Interviewer: The surface this nanobody covers on a bacterial aspartate/glutamate leucyltransferase is made of strands bearing acidic and aromatic side chains, with a helix and loops alongside.

The target sequence is: MHILNRDIEFVEEGRECSYFNEQVSDIRYRYLHSCSTEQYQLMLERGWRRFGKMHFVPECKACTKCISMRIDVANYKFSKSEKRVISKNKDTKLFIRPPSITMEHLNLYDKYHKFMNEKKNWPYSPIEPNEYIKSYVDAKEEYAKEFLYVRDDKLIGVALVDVLPKSISAIYCYYDHDYQDLSIGKFSVLAQIKIAKEMKIPYIYLGYWIKDHYSMGYKESYNPFEVLKNRASLDQDTIWEKYEL

The starting nanobody is: EVQLVESGGGLVQPGGSLRLSCAASGRTSIINNMAWYRQAPGKGRELVAGIVRSGTRVYADSVKGRFTISRDNAKNTLYLQMNSLRPEDTAVYYCAAGSAGEGSIFFVLESDFDYWGQGTLVTVSS

Here is the predicted structure of the unmutated complex.
């Protein structure tokens, strides 16, 4: 019997940066068999993200352009265009459940990534059920949720979302491109903001933002927001500052 | 089937170096992820370093900067160059291989390795 309960920490080094040619990306990983709400809150505040039980944070030696950002929920006001996205989705049902895997999940996930391969040149391989489980289902903590978007009794979007007393963290979102006029990716963030306001959760962590980047710059449209100014260890204080557009 | 045979272990003084090798044989075309694990007496097996066919490498924090993993895909051989060795590096070192996909961030999990060698003992002692 192997000891499968050991936490693992390691660094991936020397990877070509996905966002800036000729930059080297270093990523620190922590695989945690369990991660309490309290521990995870500290990690989120320090720029850590996760897929399943694998937590990661950028540790690039020279580049600091991947900036952790969080939405300031208390001061958030929906714009006219955001209100239109909400109105277009008035008949879209949202169900919030623990993460799971079904053939509907796998079919939608595959459909999404085939489309992104075709339109955006994302790498594509068929999803294996065990890889989906490891990425999206394995973390069984009480904060781990999936948001299911249903229209006309059809699953058209899934978002993997953590809901903590002080944080929402958006992990991943995939959707049916045949419903692109509903803007499910954007709607999911707006739904998270509405939920956070109702639950009095102060921040939504959207991951890493890259100013003026064609694919990573869009997160600045969710304002007001704050950016993390320091690489703090778990026992050091963080510095979050409001970003002035 | 895939068979893995480690070599290069031994006794070395603190600050010394060793190079471990792991020769893979059999149906090696299915191998994508390979790793070195180690197990000290009375402890669980822990990751030392991992590598995929395309050359992406990962290192445990305790060995980063001192150990270098590499592989020769033509010879189906995995290497671990261990420099600046310390007494806490004393362990049985295991070679592991599996078929985990290139894009998986989980390729270093012990459960993603289907084939294991018998291990080679490294003792670091003055």
């Amino acid at each position: 019997m192997h000891i499968l309960n050991r936490d693992i920490e390691f660094v991936e080094e020397g990877r070509e940066c996905s966002y800036f040619n000729e930059q080297v990306s270093d990523i620190r990983y922590r695989y945690l068999h369990s991660c309490s709400t309290e521990q995870y809150q500290l990690m989120l505040e320090r720029g850590w993200r996760r897929f399943g039980k694998m937590h990661f944070v950028p540790e690039c030696k020279a580049c600091t352009k991947c900036i952790s950002m969080r939405i300031d929920v208390a001061n958030y006001k929906f714009s006219k265009s955001e209100k239109r996205v909400i109105s277009k989705n008035k008949d879209t049902k949202l169900f919030i459940r623990p993460p799971s895997i079904t053939m509907e999940h796998l079919n939608l996930y595959d459909k999404y990534h085939k489309f992104m391969n075709e339109k955006k040149n994302w790498p594509y391989s068929p999803i294996e059920p065990n890889e989906y489980i490891k990425s999206y289902v394995d973390a069984k903590e009480e904060y781990a949720k999936e948001f299911l978007y249903v229209r006309d009794d059809k699953l058209i979007g899934v978002a993997l979302v953590d809901v903590l007393p002080k944080s929402i963290s958006a992990i991943y979102c995939y959707y049916d491109h045949d419903y692109q006029d509903l803007s499910i990716g954007k709607f999911s963030v707006l739904a998270q903001i509405k939920i956070a306001k109702e639950m009095k959760i102060p921040y939504i962590y959207l991951g890493y933002w890259i100013k003026d980047h064609y694919s990573m710059g869009y997160k600045e449209s969710y304002n007001p927001f704050e950016v993390l100014k320091n690489r703090a260890s778990l026992d050091q204080d963080t510095i979050w500052e409001k970003y002035e557009l | 089937e895939v068979q893995l045979v480690e070599s290069g272990g031994g006794l070395v003084q603190p600050g010394g170096s060793l190079r471990l090798s792991c020769a893979a044989s059999g149906r090696t075309s299915i191998i994508n992820n390979m790793a070195w694990y180690r197990q000290a007496p009375g402890k669980g097996r822990e990751l030392v370093a991992g590598i995929v066919r395309s050359g992406t490498r990962v290192y445990a924090d305790s060995v980063k900067g001192r150990f270098t993993i590499s592989r020769d895909n033509a010879k189906n051989t995995l290497y671990l160059q261990m420099n600046s060795l310390r007494p806490e590096d004393t362990a049985v070192y295991y070679c592991a291989a599996g078929s985990a996909g290139e894009g998986s961030i989980f390729f270093v999990l012990e459960s993603d390795f289907d084939y294991w060698g018998q291990g080679t003992l490294v003792t670091v002692s003055s």

How do they meet?

Designer: All structures and outcomes here are computed predictions, untested by experiment. Numbering runs sequentially along each chain, not by an antibody scheme. The binder's CDR2 loop lies along the target strand from F10 to E13, while CDR3 covers target Y29, Y31, F51 and M54 and reaches the helix at E131 and K134. Each trial is compared with the baseline, the best design so far.

Interviewer: What does the first trial, R57->K in CDR2, do?

Designer: Predicted binding is about the same, so R57 stays. Either side chain only grazes target V11, E12 and E13, and the positive charge is preserved.

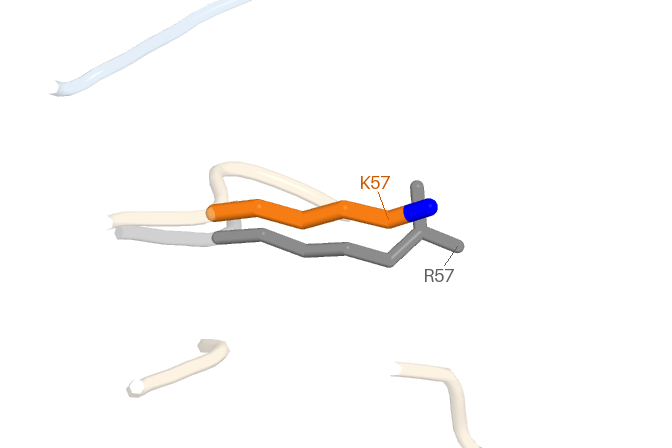
R57->K is shown with the old side chain gray and the new one orange; target residues, blue in other close-ups, are too distant to be drawn. Throughout, dashed lines are the polar contacts of just the one model drawn; only those that persist from model to model count as bonds in the text.

Interviewer: And I105->Y, in CDR3?

Designer: That mutation is expected to hurt. I105 nestles against target Y29, F51 and M54, whereas the tyrosine variant cannot be placed reliably. A larger ring with a polar tip may fit this hydrophobic patch poorly.

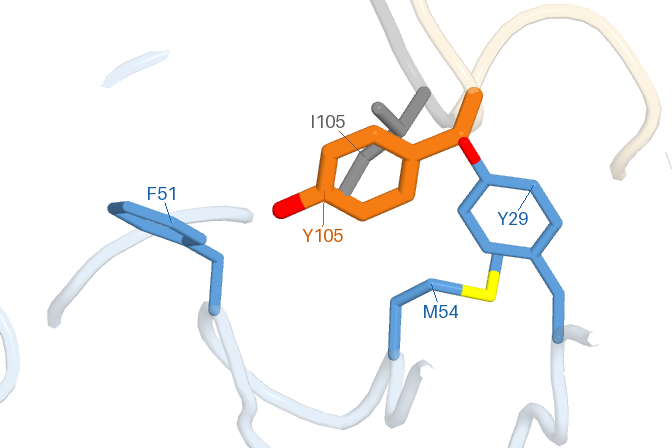
I105->Y is shown with target Y29, F51 and M54.

Interviewer: What about T56->R in CDR2?

Designer: It is predicted to bind far more tightly and becomes the baseline. Threonine merely rests against target E12, while arginine forms a salt bridge with it. That pairing plausibly outweighs the nearby positive charge of target R15. Elsewhere, binder F106 trades target Y31 for F51, and binder K64 loses a salt bridge to target E59.

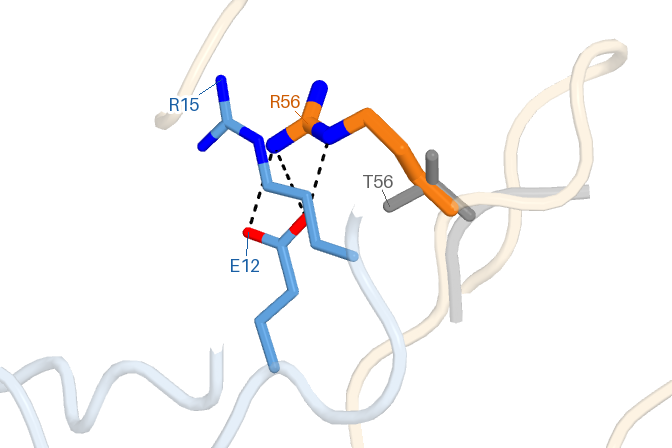
T56->R is shown with target E12 and R15.

Interviewer: How do R56->Y and R57->S fare with L109->F in CDR3?

Designer: The calculation strongly disfavors them. Tyrosine cannot keep the salt bridge to target E12, and phenylalanine adds bulk where L109 meets target Y31; R57 has little contact to lose. No dependable pose emerges, so I cannot apportion the blame.

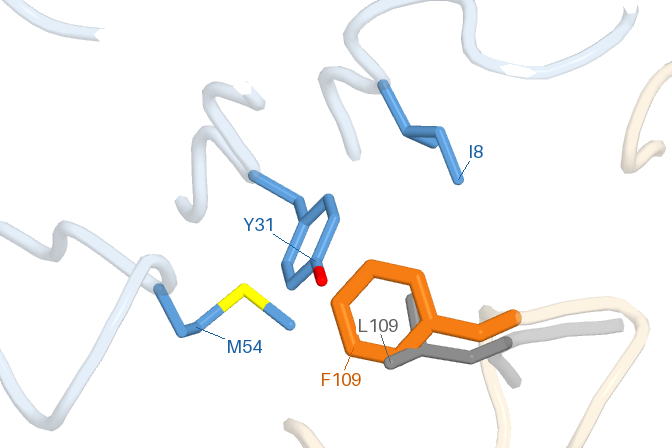
L109->F, overlaid on the baseline pose, is shown with target I8, Y31 and M54.

Interviewer: What happens with Y59->I in CDR2, plus F106->M and E110->F in CDR3?

Designer: This is expected to be a much weaker binder. F106 touches target F51, M54, K134 and S135, but methionine keeps only M54. F110 gains packing on target L4, Y31 and M54, and I59 retains the backbone hydrogen bond to target V11. However, the pose shifts, and binder S104 and I105 lose target E131 and F51, respectively. The new contacts apparently fail to repay the disruption.

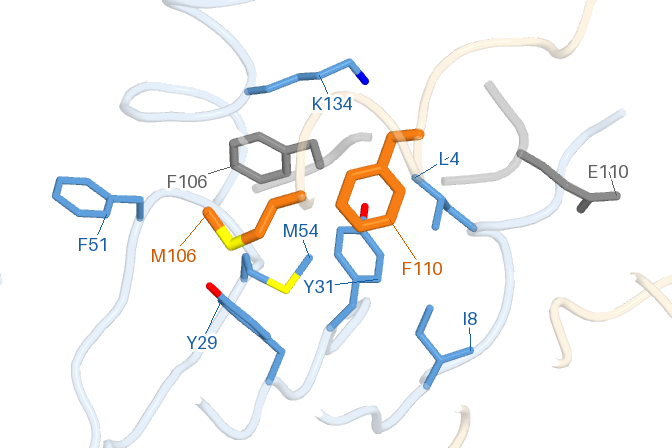
F106->M and E110->F are shown with target residues including L4, Y31, M54 and K134.

Interviewer: And R56->F with L109->S?

Designer: Binding is predicted to be far weaker, and the binder's placement is uncertain. The pair removes both the charge facing target E12 and the hydrophobic side chain on target Y31. Either loss could be responsible.

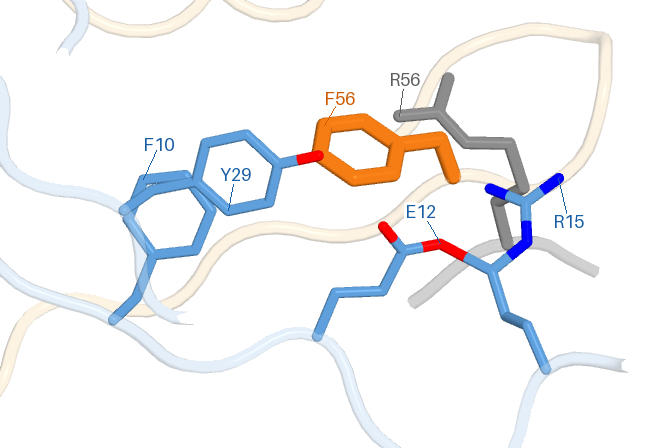
R56->F is shown with target F10, E12, R15 and Y29.

Interviewer: What about R56->S with L109->I?

Designer: That is expected to hurt greatly too, again without a reliable pose. Serine cannot form the salt bridge with target E12. Isoleucine stays hydrophobic but branches nearer the backbone than leucine, which might spoil the fit against target Y31.

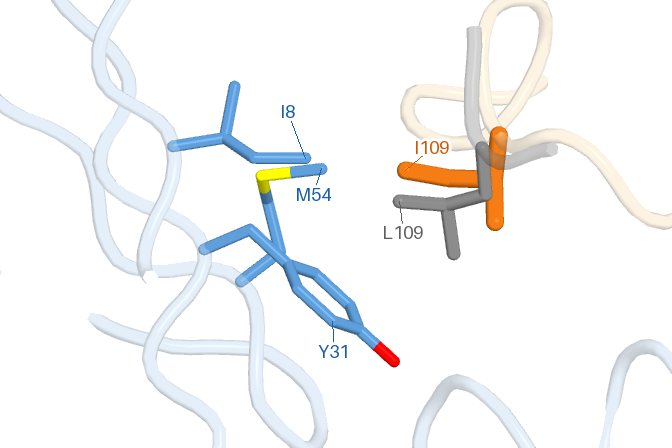
L109->I is shown with target I8, Y31 and M54.

Interviewer: How does V58->A in CDR2 do alongside G101->P in CDR3?

Designer: The pair is favored by the calculation and carried forward. Alanine keeps valine's contacts with target F10 and E12 but gives up V11. Proline rests on target E131, where glycine has no lasting contact, and may stiffen the loop. Binder R57 also gains a backbone hydrogen bond to target E13, and binder L109 reaches target I8 and M54. The loops may be seating more closely, though neither mutation can be credited alone.

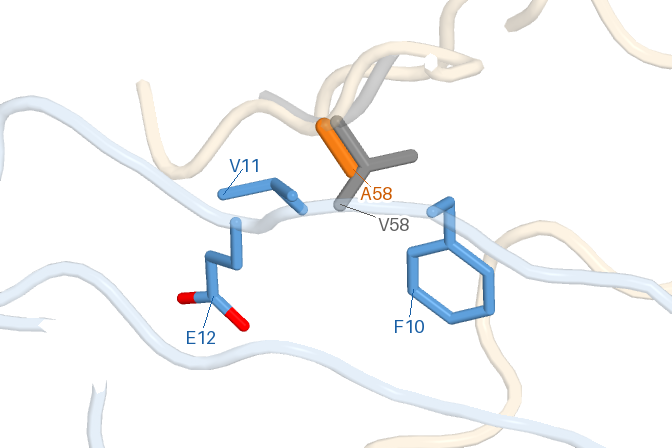
V58->A is shown with target F10, V11 and E12.

Interviewer: What comes of Y59->F, P101->Y and E110->Y?

Designer: The variant is predicted to bind more weakly. F59 keeps the backbone bond to target V11 but loses tyrosine's contact with E13. Y101 still touches target E131, and Y110 settles on target I3 and L4, where glutamate only grazes L4. Meanwhile binder L109 loses target I8 and M54, so packing at the edge may come at the center's expense.

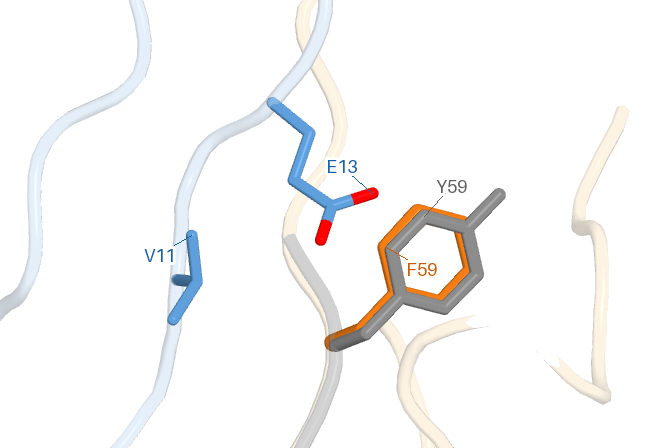
Y59->F is shown with target V11 and E13.

Interviewer: Suppose R56->S comes with I105->V and D112->S in CDR3?

Designer: Together they are expected to hurt. S56 hydrogen-bonds to target E12 in place of the salt bridge. The shorter V105 keeps target Y29 and M54 but misses F51, and S112 gives up aspartate's salt bridge to target K134. These losses cannot be separated here.

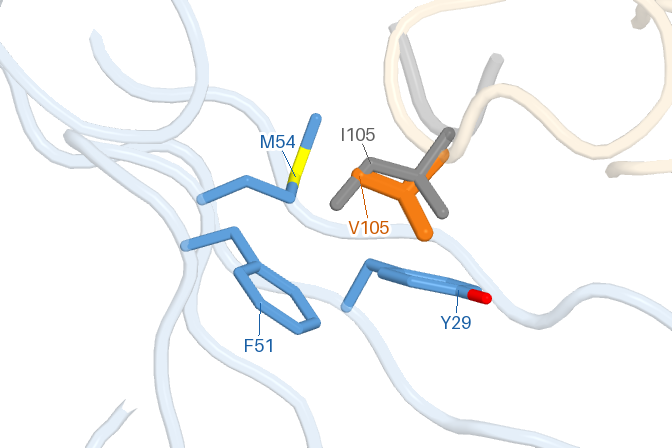
I105->V is shown with target Y29, F51 and M54.

Interviewer: And I105->L with F107->M, both in CDR3?

Designer: That is expected to be a far weaker binder. Leucine holds target Y29 and F51 but loses M54, and methionine drops the faint contact of F107 with target E12. Side-chain shape may matter, but such modest contact changes do not explain the size of the effect.

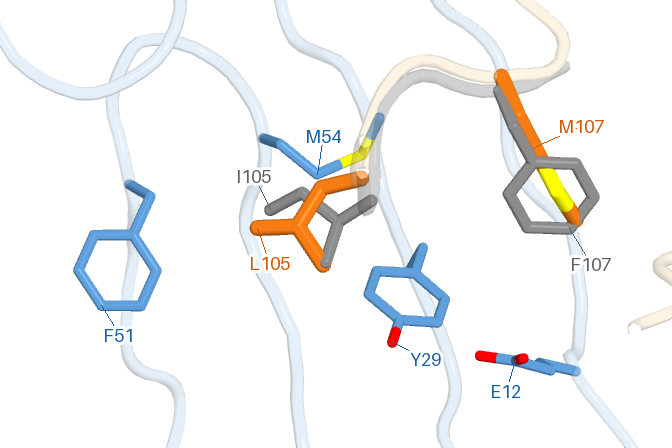
I105->L and F107->M are shown with target E12, Y29, F51 and M54.

Interviewer: What does F107->Y do alone?

Designer: It leaves predicted binding essentially unchanged, so the baseline keeps F107. Tyrosine turns a glancing contact with target E12 into packing and a hydrogen bond, and binder F106 regains target Y31. A new hydrogen bond may bring little when both partners must give up water to form it.

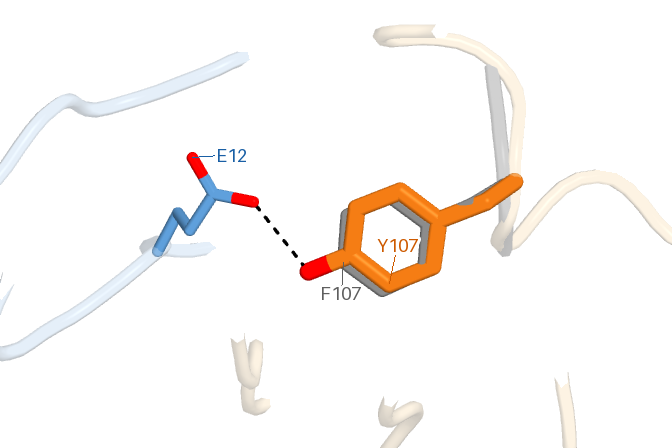
F107->Y is shown with target E12.

Interviewer: How about I105->P with S111->D, also in CDR3?

Designer: The calculation disfavors this pair. Proline only skims target F10, Y29 and M54, losing isoleucine's close packing. D111 leaves serine's contact with target L4 and scarcely reaches N5, while binder L109 loses target I8 and M54. The hydrophobic patch seems less well covered.

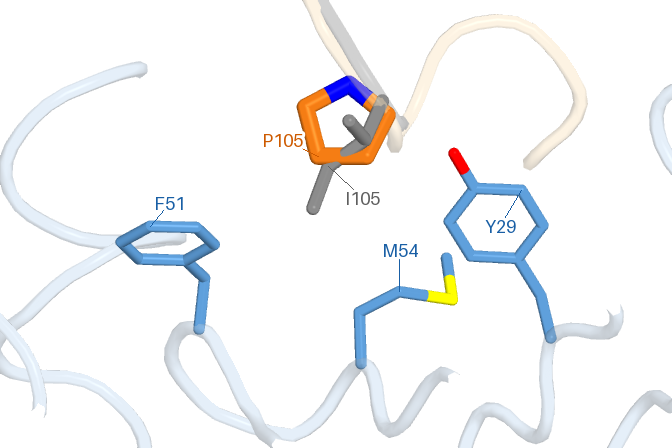
I105->P is shown with target Y29, F51 and M54.

Interviewer: What follows from Y59->K in CDR2 and V108->Y in CDR3?

Designer: They are predicted to make binding much weaker. Lysine keeps the backbone bond to target V11 and replaces packing on E13 with a salt bridge, while Y108 sits on target F10 as valine does. Binder K64 loses its contact with target V11, but the contacts offer no clear explanation for so large a drop.

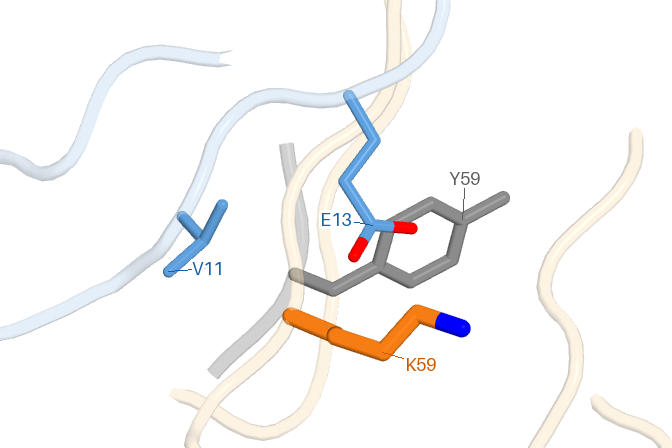
Y59->K is shown with target V11 and E13.

Interviewer: And S54->Y in CDR2, together with F107->Y and D112->S?

Designer: This variant is predicted to bind more tightly and becomes the baseline. Y107 again hydrogen-bonds to target E12, and binder R56 adds packing there. Y54 loses serine's backbone hydrogen bond to target R15 and has no steady partner. S112 sheds both the salt bridge to target K134 and a likely repulsion from E131. Since F107->Y alone is neutral, the gain presumably needs at least one of the other mutations.

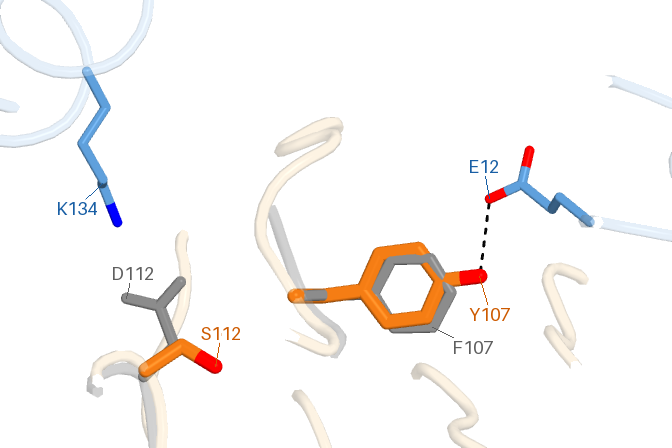
F107->Y and D112->S are shown with target E12 and K134.

Interviewer: What about R56->K, L109->F and E110->R?

Designer: They are expected to hurt severely, and no trustworthy pose results. Lysine keeps the charge but lacks the broad, flat group that arginine offers target E12. Phenylalanine may crowd the space L109 fills among target N5, I8, Y31 and M54. R110 reverses the charge of a residue whose backbone bonds to target N5. Any of these could contribute.

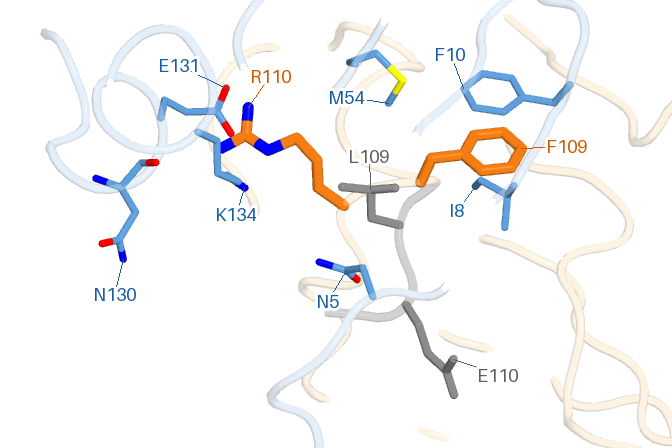
L109->F and E110->R, overlaid on the baseline pose, are shown with target residues including N5, I8, M54 and K134.

Interviewer: Which design ranks highest overall?

Designer: The one carrying S54->Y, T56->R, V58->A, G101->P, F107->Y and D112->S. It is expected to be a far stronger binder than the start, and its interface is modelled with confidence.

Its sequence is: EVQLVESGGGLVQPGGSLRLSCAASGRTSIINNMAWYRQAPGKGRELVAGIVRYGRRAYADSVKGRFTISRDNAKNTLYLQMNSLRPEDTAVYYCAAGSAPEGSIFYVLESSFDYWGQGTLVTVSS

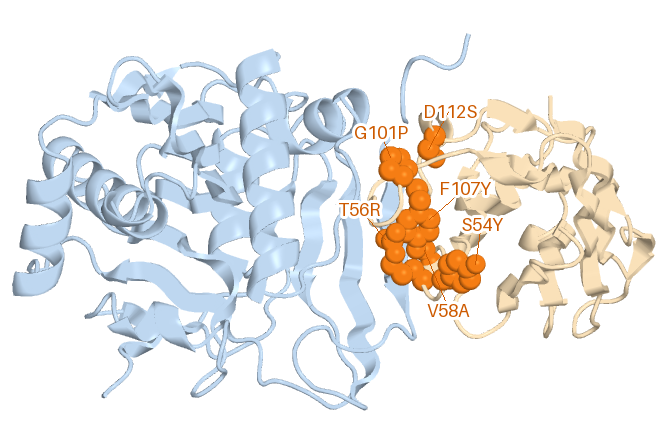
The whole final complex is shown with the target pale blue, the binder pale orange and the side chains that differ from the start as orange spheres.

Interviewer: So what does this target want from a binder?

Designer: The predictions most clearly favor arginine at binder position 56, paired with target E12. Beside it, the backbones of binder R57 and Y59 bond to the target strand, while framework D61 and K64 form salt bridges with target R28 and E13. A small residue at 58 and proline at 101 are favored as a pair, and Y54, Y107 and S112 as a group.

In CDR3, the favored designs keep hydrophobic side chains of particular shapes: I105 on target Y29, F51 and M54; aromatic F106 between target M54 and the helix; compact V108 on target F10; and L109 on target I8, Y31 and M54. Every variant altering one of these is disfavored, though only I105->Y is examined alone. The predictions therefore argue against giving up R56, reshaping this hydrophobic cluster, or trading its packing for extra contacts at the rim.